# Editing a minibinder against a CheW-like domain

The target was a CheW-like domain-containing protein from Gammaproteobacteria incertae sedis.

Target sequence: MQLLLFRIADQRYALDIKQVAEIAPLTRLSHLPQAPDYIAGVMNYRGEPVPVVDICHLATGSTCAKRMSTRTVLVNYPLTDGDIRVLGLLAEGATEILQRERDQFSDPGVVQPNAPYLGDVLNEAGEMIQLVDVDALLNDEVRAIIFTDRADVSGAS

Starting binder: NLLKVFKKFLRKKGLSYEIDNFQEDDDYPGKYFAFVYFKELNKYHQYQIDAKTKEIKFIFEYNYFQ

Structure prediction before any mutation:
């Protein structure tokens, strides 16, 4: 499986690249009222409003650093009704792809109840890489806010 | 100053350009990065700009998505 690597603080994480639609630059975002603080905002992606999660803020309460390696990772996010939406992930160090077999990953051996999106781990040259399950990033309440059909969303001055 | 140096560099390419973002790196004072849309290419280019040496490096190309 091919993995997109990224960092949260000093730790390495990975996404399955099959869930990645595109890598985009660190672009300006419009504010999304009433969303949780870890929703960085909304970007225009091919004419569609796409919500962007700050994964550093989600995981640690601190926003991603604005670095040259900080990028917007656009992922395909499946809803429970079978519909697929695009979700942006703001992530540091999103510059490297790694190929590994799924059987090289193991249970982390600890319970992470406040981070259900964290999965199995890989030991890579003495460093741990943890999988992120995109589907588990958001709860039902947040999905209802950011993926509501907002056909009447207009740019108010 | 630095933005003027960068714009002079961009004008030399002879392409229609629009600077989307120009900001200092949060962790490396004096290092800047920018995203530039080139209309004729229909692409964004990312650059690093060193404020001390005035060196400008091409870093990456992205598809236009707006």
């Amino acid at each position: 499986m091919q993995l997109l690597l990224f960092r949260i603080a000093d730790q390495r994480y990975a996404l399955d690249i099959k869930q990645v639609a595109e890598i985009a630059p660190l672009t300006r975002l419009s504010h999304l009222p009433q969303a949780p603080d870890y929703i960085a905002g909304v970007m225009n992606y091919r004419g569609e409003p796409v919500p962007v999660v700050d994964i550093c803020h989600l995981a640690t309460g601190s926003t991603c650093a604005k670095r040259m390696s900080t990028r917007t990772v656009l992922v395909n996010y499946p809803l429970t009704d079978g519909d697929i939406r695009v979700l942006g992930l703001l992530a540091e160090g999103a510059t490297e792809i790694l190929q590994r077999e799924r059987d090289q990953f193991s249970d982390p051996g600890v319970v992470q109840p406040n981070a259900p999106y964290l999965g199995d781990v890989l030991n890579e040259a003495g460093e741990m890489i943890q999988l992120v399950d995109v589907d588990a990033l958001l709860n039902d309440e947040v999905r209802a806010i950011i993926f509501t059909d907002r056909a009447d969303v207009s740019g108010a001055s | 100053n630095l933005l003027k140096v960068f714009k002079k560099f961009l004008r030399k390419k002879g392409l229609s350009y629009e600077i989307d973002n120009f900001q200092e790196d949060d962790d490396y004072p004096g290092k800047y990065f920018a995203f530039v849309y080139f209309k004729e290419l229909n692409k964004y280019h990312q650059y690093q700009i060193d404020a001390k040496t005035k060196e400008i490096k091409f870093i990456f190309e992205y598809n236009y998505f707006q």

Every structure and binding outcome described here was predicted by computation, and none was measured.

## Glutamate in place of Asp20 and Tyr28

The first mutant had glutamate in place of both Asp20 and Tyr28 of the binder. Asp20, on strand 1, grazed the target's Thr27 and Arg28, while the loop residue Tyr28 had no lasting partner.

The pair improved predicted binding, and this mutant became the reference, the design on which the next edits were made and judged. Neither glutamate held a steady contact, so the contacts did not explain the gain.

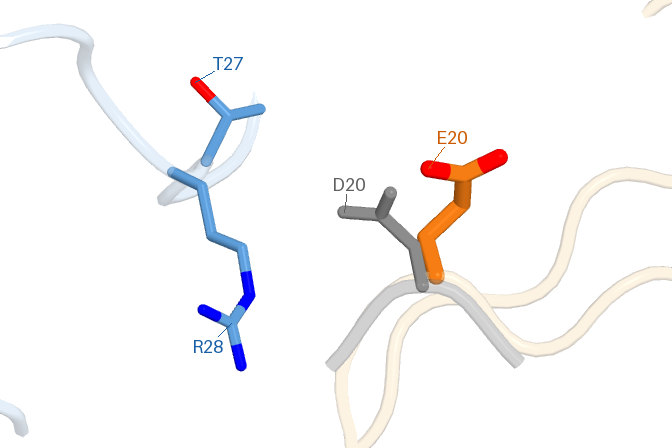
Glutamate (orange) in place of Asp20 (gray), beside the target's Thr27 and Arg28 (blue). The close-ups each come from a single predicted structure, whose polar contacts are dashed; only those that persist from model to model count as bonds in the text.

## Leucine in place of Asp25 and Gln46

Leucine went in place of the binder's Asp25, in a loop, and Gln46, on strand 3. Both had hydrogen-bonded to the backbone of target Met68, and Asp25 also lay against target Arg67.

Introducing the leucines lowered predicted affinity, and the reference stood. Both touched Met68, but their side chains could not hydrogen-bond, and binder Asn63 also lost its bond to target Glu22. The new packing may not have repaid those losses.

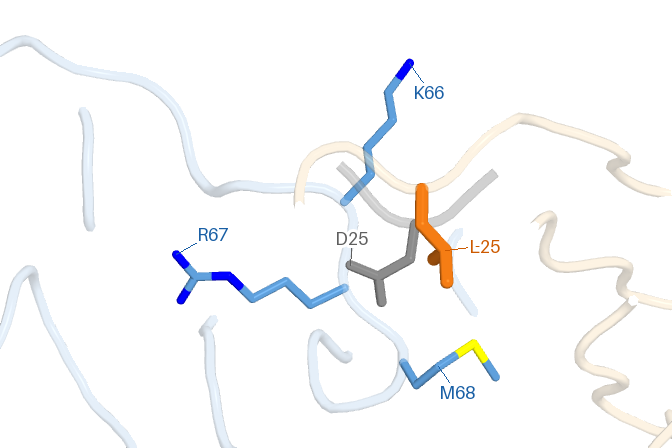
Leucine in place of Asp25, with target Lys66, Arg67 and Met68.

## Phenylalanine in place of Asp27, valine in place of Phe33, leucine in place of Tyr62

These three edits spanned the binder. Its loop residue Asp27 had formed a salt bridge with target Arg67. Phe33, on strand 2, had touched target Leu26, Lys66, Arg67 and Met68. Tyr62, on strand 4, had covered target Ile23 through Pro25 and hydrogen-bonded to Arg71.

With phenylalanine, valine and leucine in their places, the binder was expected to grip far more loosely than the reference, and the edits were dropped. It could not be placed reliably on the target. Losing a charge pair and two aromatic contacts together was probably too much.

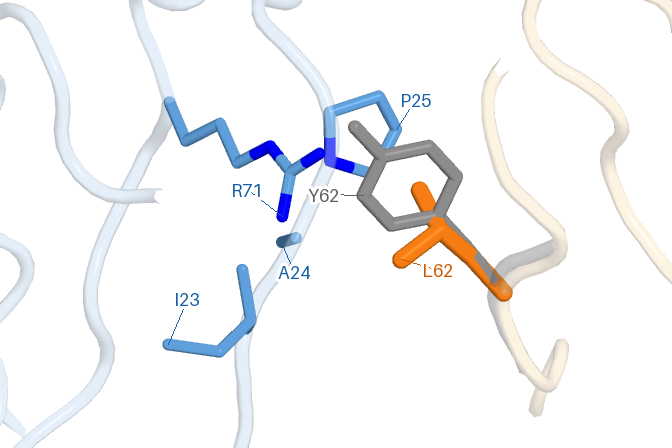
Leucine in place of Tyr62, overlaid on the earlier pose, with target Ile23, Ala24, Pro25 and Arg71.

## Aspartate in place of Glu24 and Gln46, leucine in place of Phe33

This mutant had aspartate in place of binder Glu24 and Gln46, and leucine in place of Phe33. Glu24, on strand 1, had only brushed target Lys66, while the other two both engaged target Met68.

Computed affinity declined relative to the reference, which was retained. The binding arrangement was uncertain, leaving no dependable contacts to interpret and no single edit to blame.

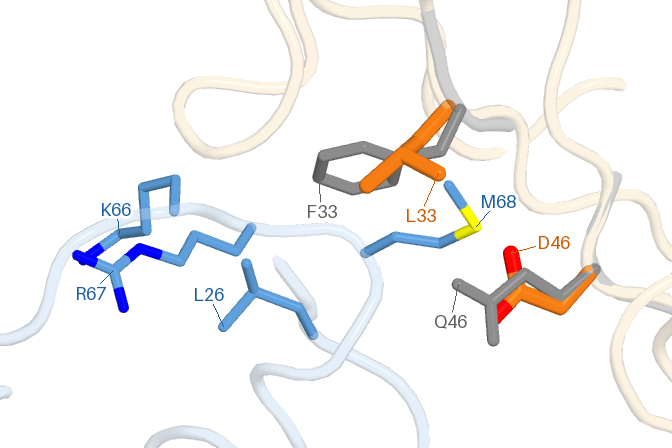
Leucine in place of Phe33 and aspartate in place of Gln46, overlaid on the earlier pose, with target Leu26, Lys66, Arg67 and Met68.

## Leucine in place of Gln46

Here leucine in place of Gln46 was the binder's only edit. The glutamine had hydrogen-bonded to the target backbone at Met68.

The edit made predicted binding far worse and was set aside. No trustworthy complex emerged. With these neighbouring residues, leucine apparently could not make up for the missing hydrogen bond.

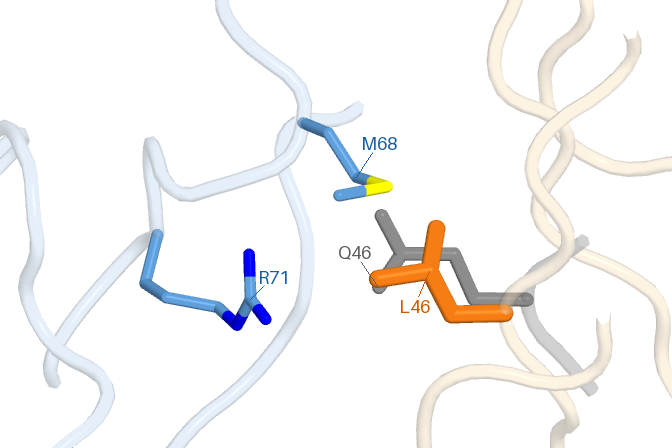
Leucine in place of Gln46, with target Met68 and Arg71.

## Leucine in place of Gln46, lysine in place of Gln48, glutamate in place of Phe60

The binder next received leucine in place of Gln46, lysine in place of Gln48 and glutamate in place of Phe60. Both glutamines had reached target Met68 from strand 3, and Phe60, on strand 4, had rested on target Arg71.

Introducing all three raised predicted affinity and gave a new reference. Leu46 settled against target Pro25 and Met68, Lys48 kept the Met68 contact, and Glu60 only grazed Arg71. The binder's terminal Gln66 gained backbone hydrogen bonds to target Asn44, Arg46 and Gly47, although Phe35 and Tyr62 lost some packing. Leucine's value at 46 thus seemed to depend on its companions, whose separate contributions remained unknown.

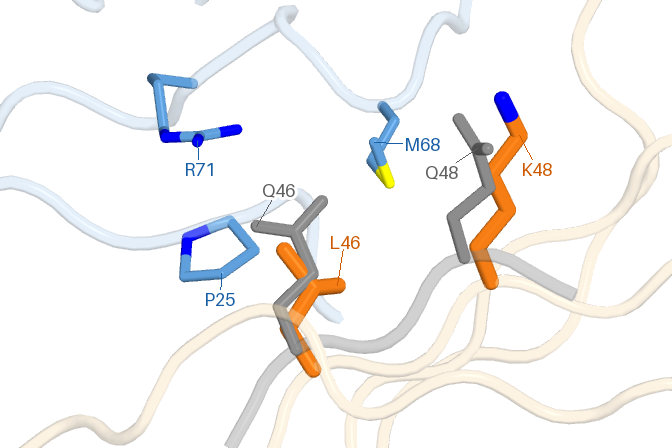
Leucine in place of Gln46 and lysine in place of Gln48, with target Pro25, Met68 and Arg71.

## Arginine in place of Phe35, glutamine in place of Lys48

Arginine went in place of binder Phe35, and glutamine in place of Lys48. Phe35, on strand 2, had covered target Pro25 and Thr27, while Lys48 had touched target Met68.

Once these edits were made, the modelled grip was far looser, and neither was kept. The binder had no reliable position on the target. Putting a charge where a ring had met proline was a plausible cause, but the loss of lysine could also have mattered.

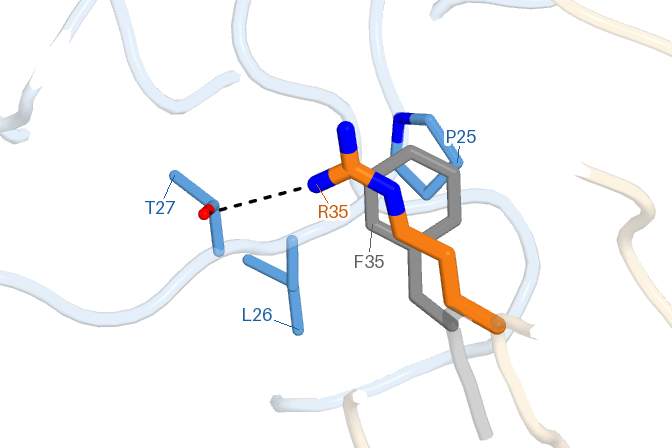
Arginine in place of Phe35, with target Pro25, Leu26 and Thr27.

## Leucine in place of Asp25

Leucine in place of binder Asp25 was now tried singly. The aspartate had touched target Arg67 and hydrogen-bonded to the Met68 backbone.

Computed affinity improved over the reference, and the edit was carried forward. Leu25 lay against both Arg67 and Met68. Binder Asn21 and Gln23 picked up target Thr27 and Lys66 respectively, while binder Asp27 lost its salt bridge. Leucine probably suited methionine and the nonpolar stem of arginine. Its earlier poor showing may have reflected the accompanying Leu46, then without Lys48 and Glu60.

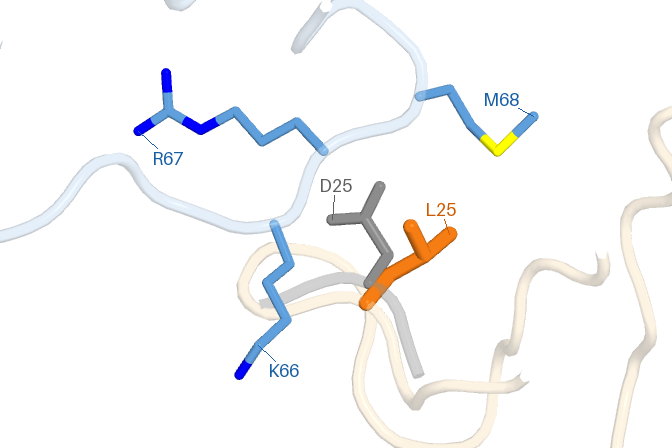
Leucine in place of Asp25, beside target Lys66, Arg67 and Met68.

## Tryptophan in place of Leu25

This mutant had tryptophan in place of binder Leu25, which had rested on target Arg67 and Met68.

The edit made the binder's predicted binding far worse, so leucine stayed. Tryptophan touched the same pair, but binder Leu46 lost Met68 and binder Glu20 lost a backbone hydrogen bond with target Arg28. The bulky ring may have pushed other parts of the interface apart.

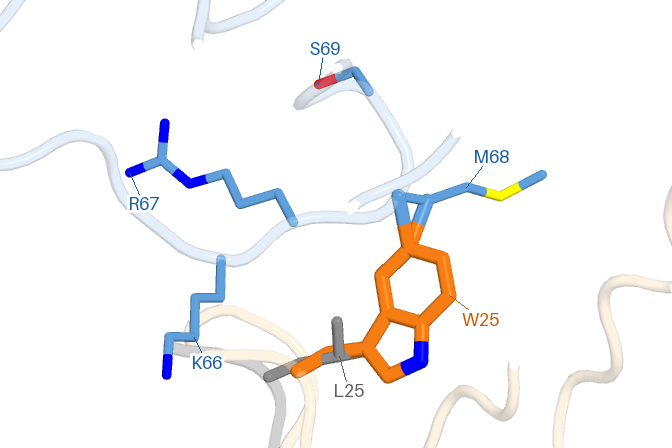
Tryptophan in place of Leu25, with target Lys66, Arg67, Met68 and Ser69.

## Asparagine in place of Leu25

Asparagine in place of binder Leu25 put a polar group of similar size where leucine had met target Arg67 and Met68.

Introducing it lowered predicted affinity, and the reference was unchanged. Like the original aspartate, Asn25 touched Arg67 and hydrogen-bonded to the Met68 backbone without packing against that residue. Nonpolar contact therefore seemed worth more here than the hydrogen bond.

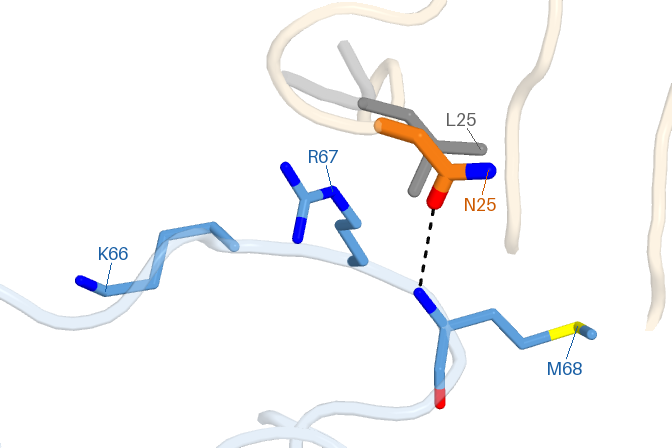
Asparagine in place of Leu25, with target Lys66, Arg67 and Met68.

## Tryptophan in place of Phe35

Tryptophan went in place of binder Phe35, whose ring had covered target Pro25 and Thr27.

With this edit, the binder was expected to grip far more loosely, and phenylalanine was retained. Trp35 kept Pro25 but traded Thr27 for target Leu26. Binder Leu46 lost Pro25 and binder Asn21 lost Thr27, suggesting that the larger ring displaced its neighbours.

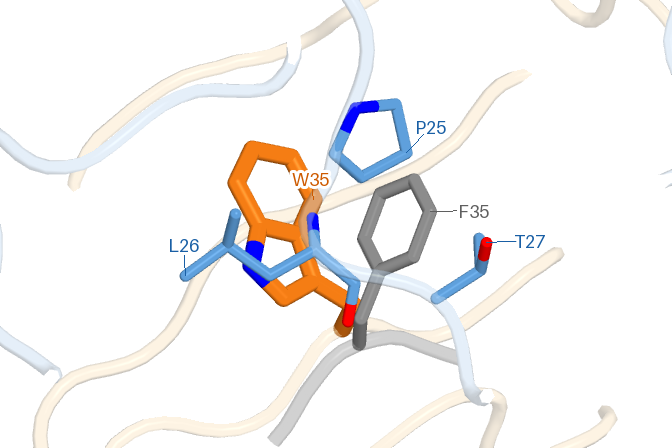
Tryptophan in place of Phe35, with target Pro25, Leu26 and Thr27.

## Phenylalanine in place of Lys48

The next edit was phenylalanine in place of binder Lys48, which had lain against target Met68.

Modelled affinity declined relative to the reference, and lysine remained. The ring still touched Met68, but the binder's strand 1 lost contacts with target Thr27 and Arg28. A flexible chain may have fitted this spot more easily than a rigid ring.

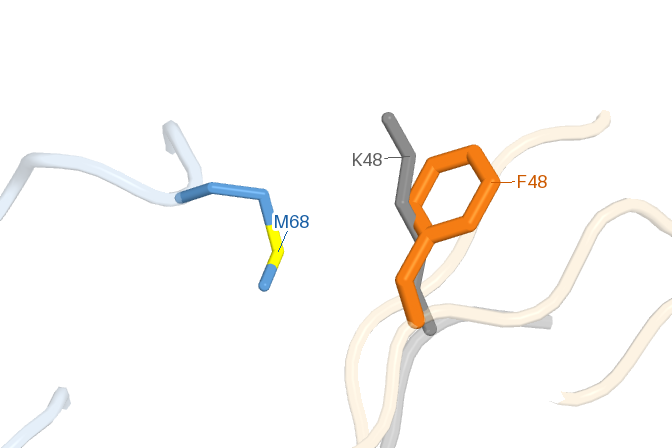
Phenylalanine in place of Lys48, with target Met68.

## Histidine in place of Phe33

Histidine went in place of binder Phe33, which by now touched target Leu26 and Met68.

The edit improved predicted binding, and this mutant became the reference. His33 kept both partners. Elsewhere, binder Glu20 gained a salt bridge with target Arg28, while binder Asn21 lost its hydrogen bond to Leu26 and binder Ile59 lost Met68. The smaller ring perhaps preserved the packing while allowing a favorable shift.

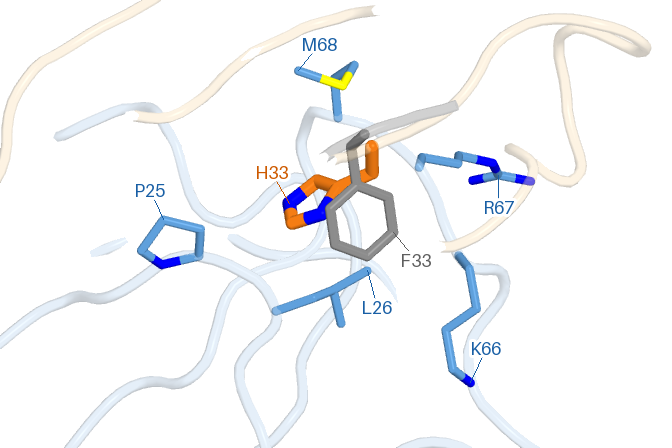
Histidine in place of Phe33, with target Pro25, Leu26, Lys66, Arg67 and Met68.

## Histidine in place of Phe65

This mutant had histidine in place of Phe65, in the binder's tail. The phenylalanine had nestled against target Glu22, Ala24, Met43 and Tyr45, with its backbone bonded to that of Arg46.

Introducing histidine greatly lowered predicted affinity, and the edit was discarded. His65 touched only Arg46. Binder Tyr64 took over much of the vacated patch, and binder Gln66 lost its backbone bonds with target Arg46 and Gly47. This largely nonpolar patch probably suited histidine poorly, prompting the tail to rearrange.

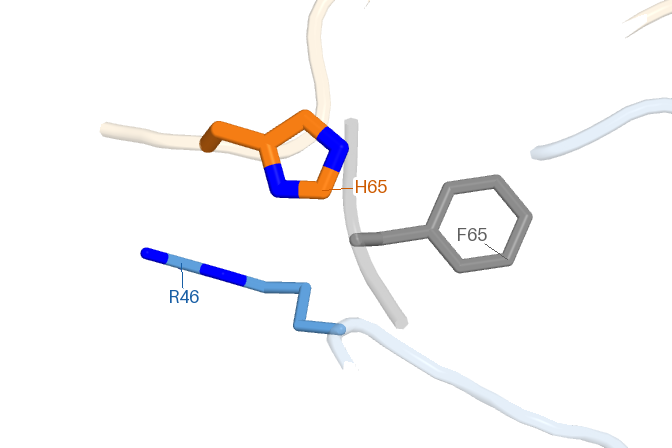
Histidine in place of Phe65, with the old binder overlaid on the new pose, beside target Arg46.

## Glutamate in place of Leu25

Glutamate went in place of binder Leu25, the loop residue lying against target Arg67 and Met68.

Once it was in, the predicted grip was far looser than the reference's, so leucine was kept. Glu25 touched both residues and even hydrogen-bonded to the Met68 backbone, but binder Glu20 lost its salt bridge with target Arg28. Partly burying a charge beside methionine may have cost more than the new bond returned.

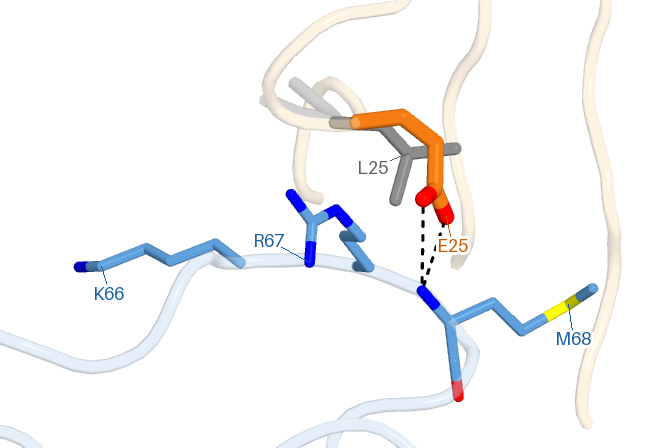
Glutamate in place of Leu25, with target Lys66, Arg67 and Met68.

## Glycine in place of Asn63

Glycine went in place of binder Asn63, a strand 4 residue that only skimmed target Glu22.

Computed affinity declined, and the reference stood. The contacts were essentially unchanged and offered no explanation, though glycine's flexibility might have loosened the strand leading into the tail.

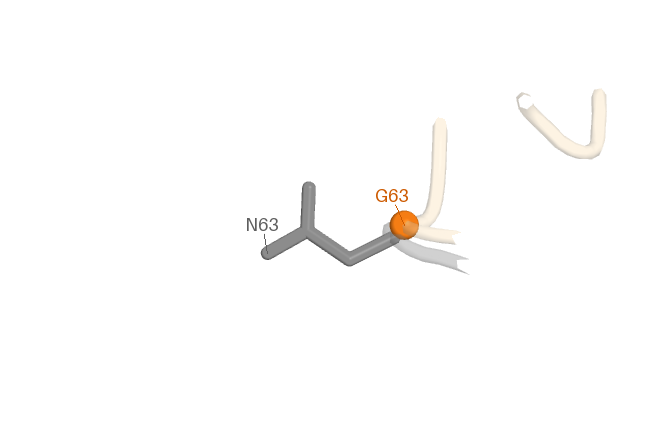
Glycine in place of Asn63, with no target residue near enough to draw.

## The final design and what the target favored

The best design was the reference that had gained histidine in place of Phe33. It also carried Glu20, Leu25, Glu28, Leu46, Lys48 and Glu60. It was predicted to bind far better than the starting binder, with a confidently modelled interface.

Final binder: NLLKVFKKFLRKKGLSYEIENFQELDDEPGKYHAFVYFKELNKYHLYKIDAKTKEIKFIEEYNYFQ

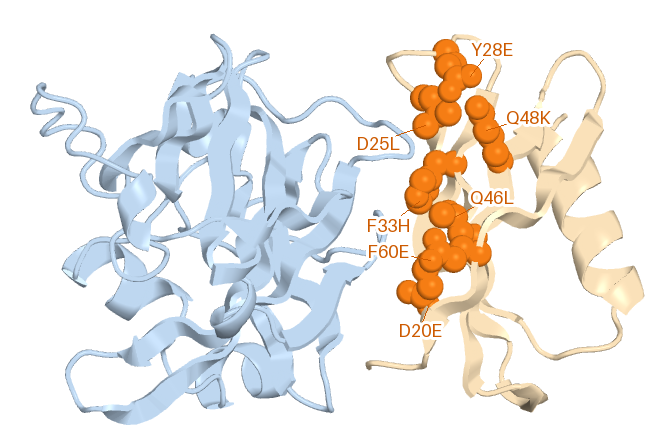
The final complex, with the target pale blue, the binder pale orange and side chains that differ from the start as orange spheres.

The predictions favored surrounding the target's Met68 with moderately sized binder side chains: nonpolar leucine at 25, a compact histidine ring at 33 and flexible lysine at 48. Leucine at 46 was favored only in the company of Lys48 and Glu60. Phenylalanine was preferred at binder position 35, over target Pro25 and Thr27, and at 65, against target Ala24, Met43 and Tyr45. Backbone hydrogen bonds secured the edges, joining binder Glu20 to target Arg28, binder Asp26 to target Lys66, and the tail to target Arg46 and Gly47. Glu20's acidic side chain also paired with Arg28.

The predictions disfavored tryptophan at binder positions 25 and 35, polar or acidic residues at 25, phenylalanine at 48, glycine at 63 and histidine at 65. Nor did they reliably reward an added polar contact: the salt bridge from binder Asp27 to target Arg67 returned in several mutants that fared worse. Overall, they favored close, mostly nonpolar packing that left the backbone bonds at the edges intact.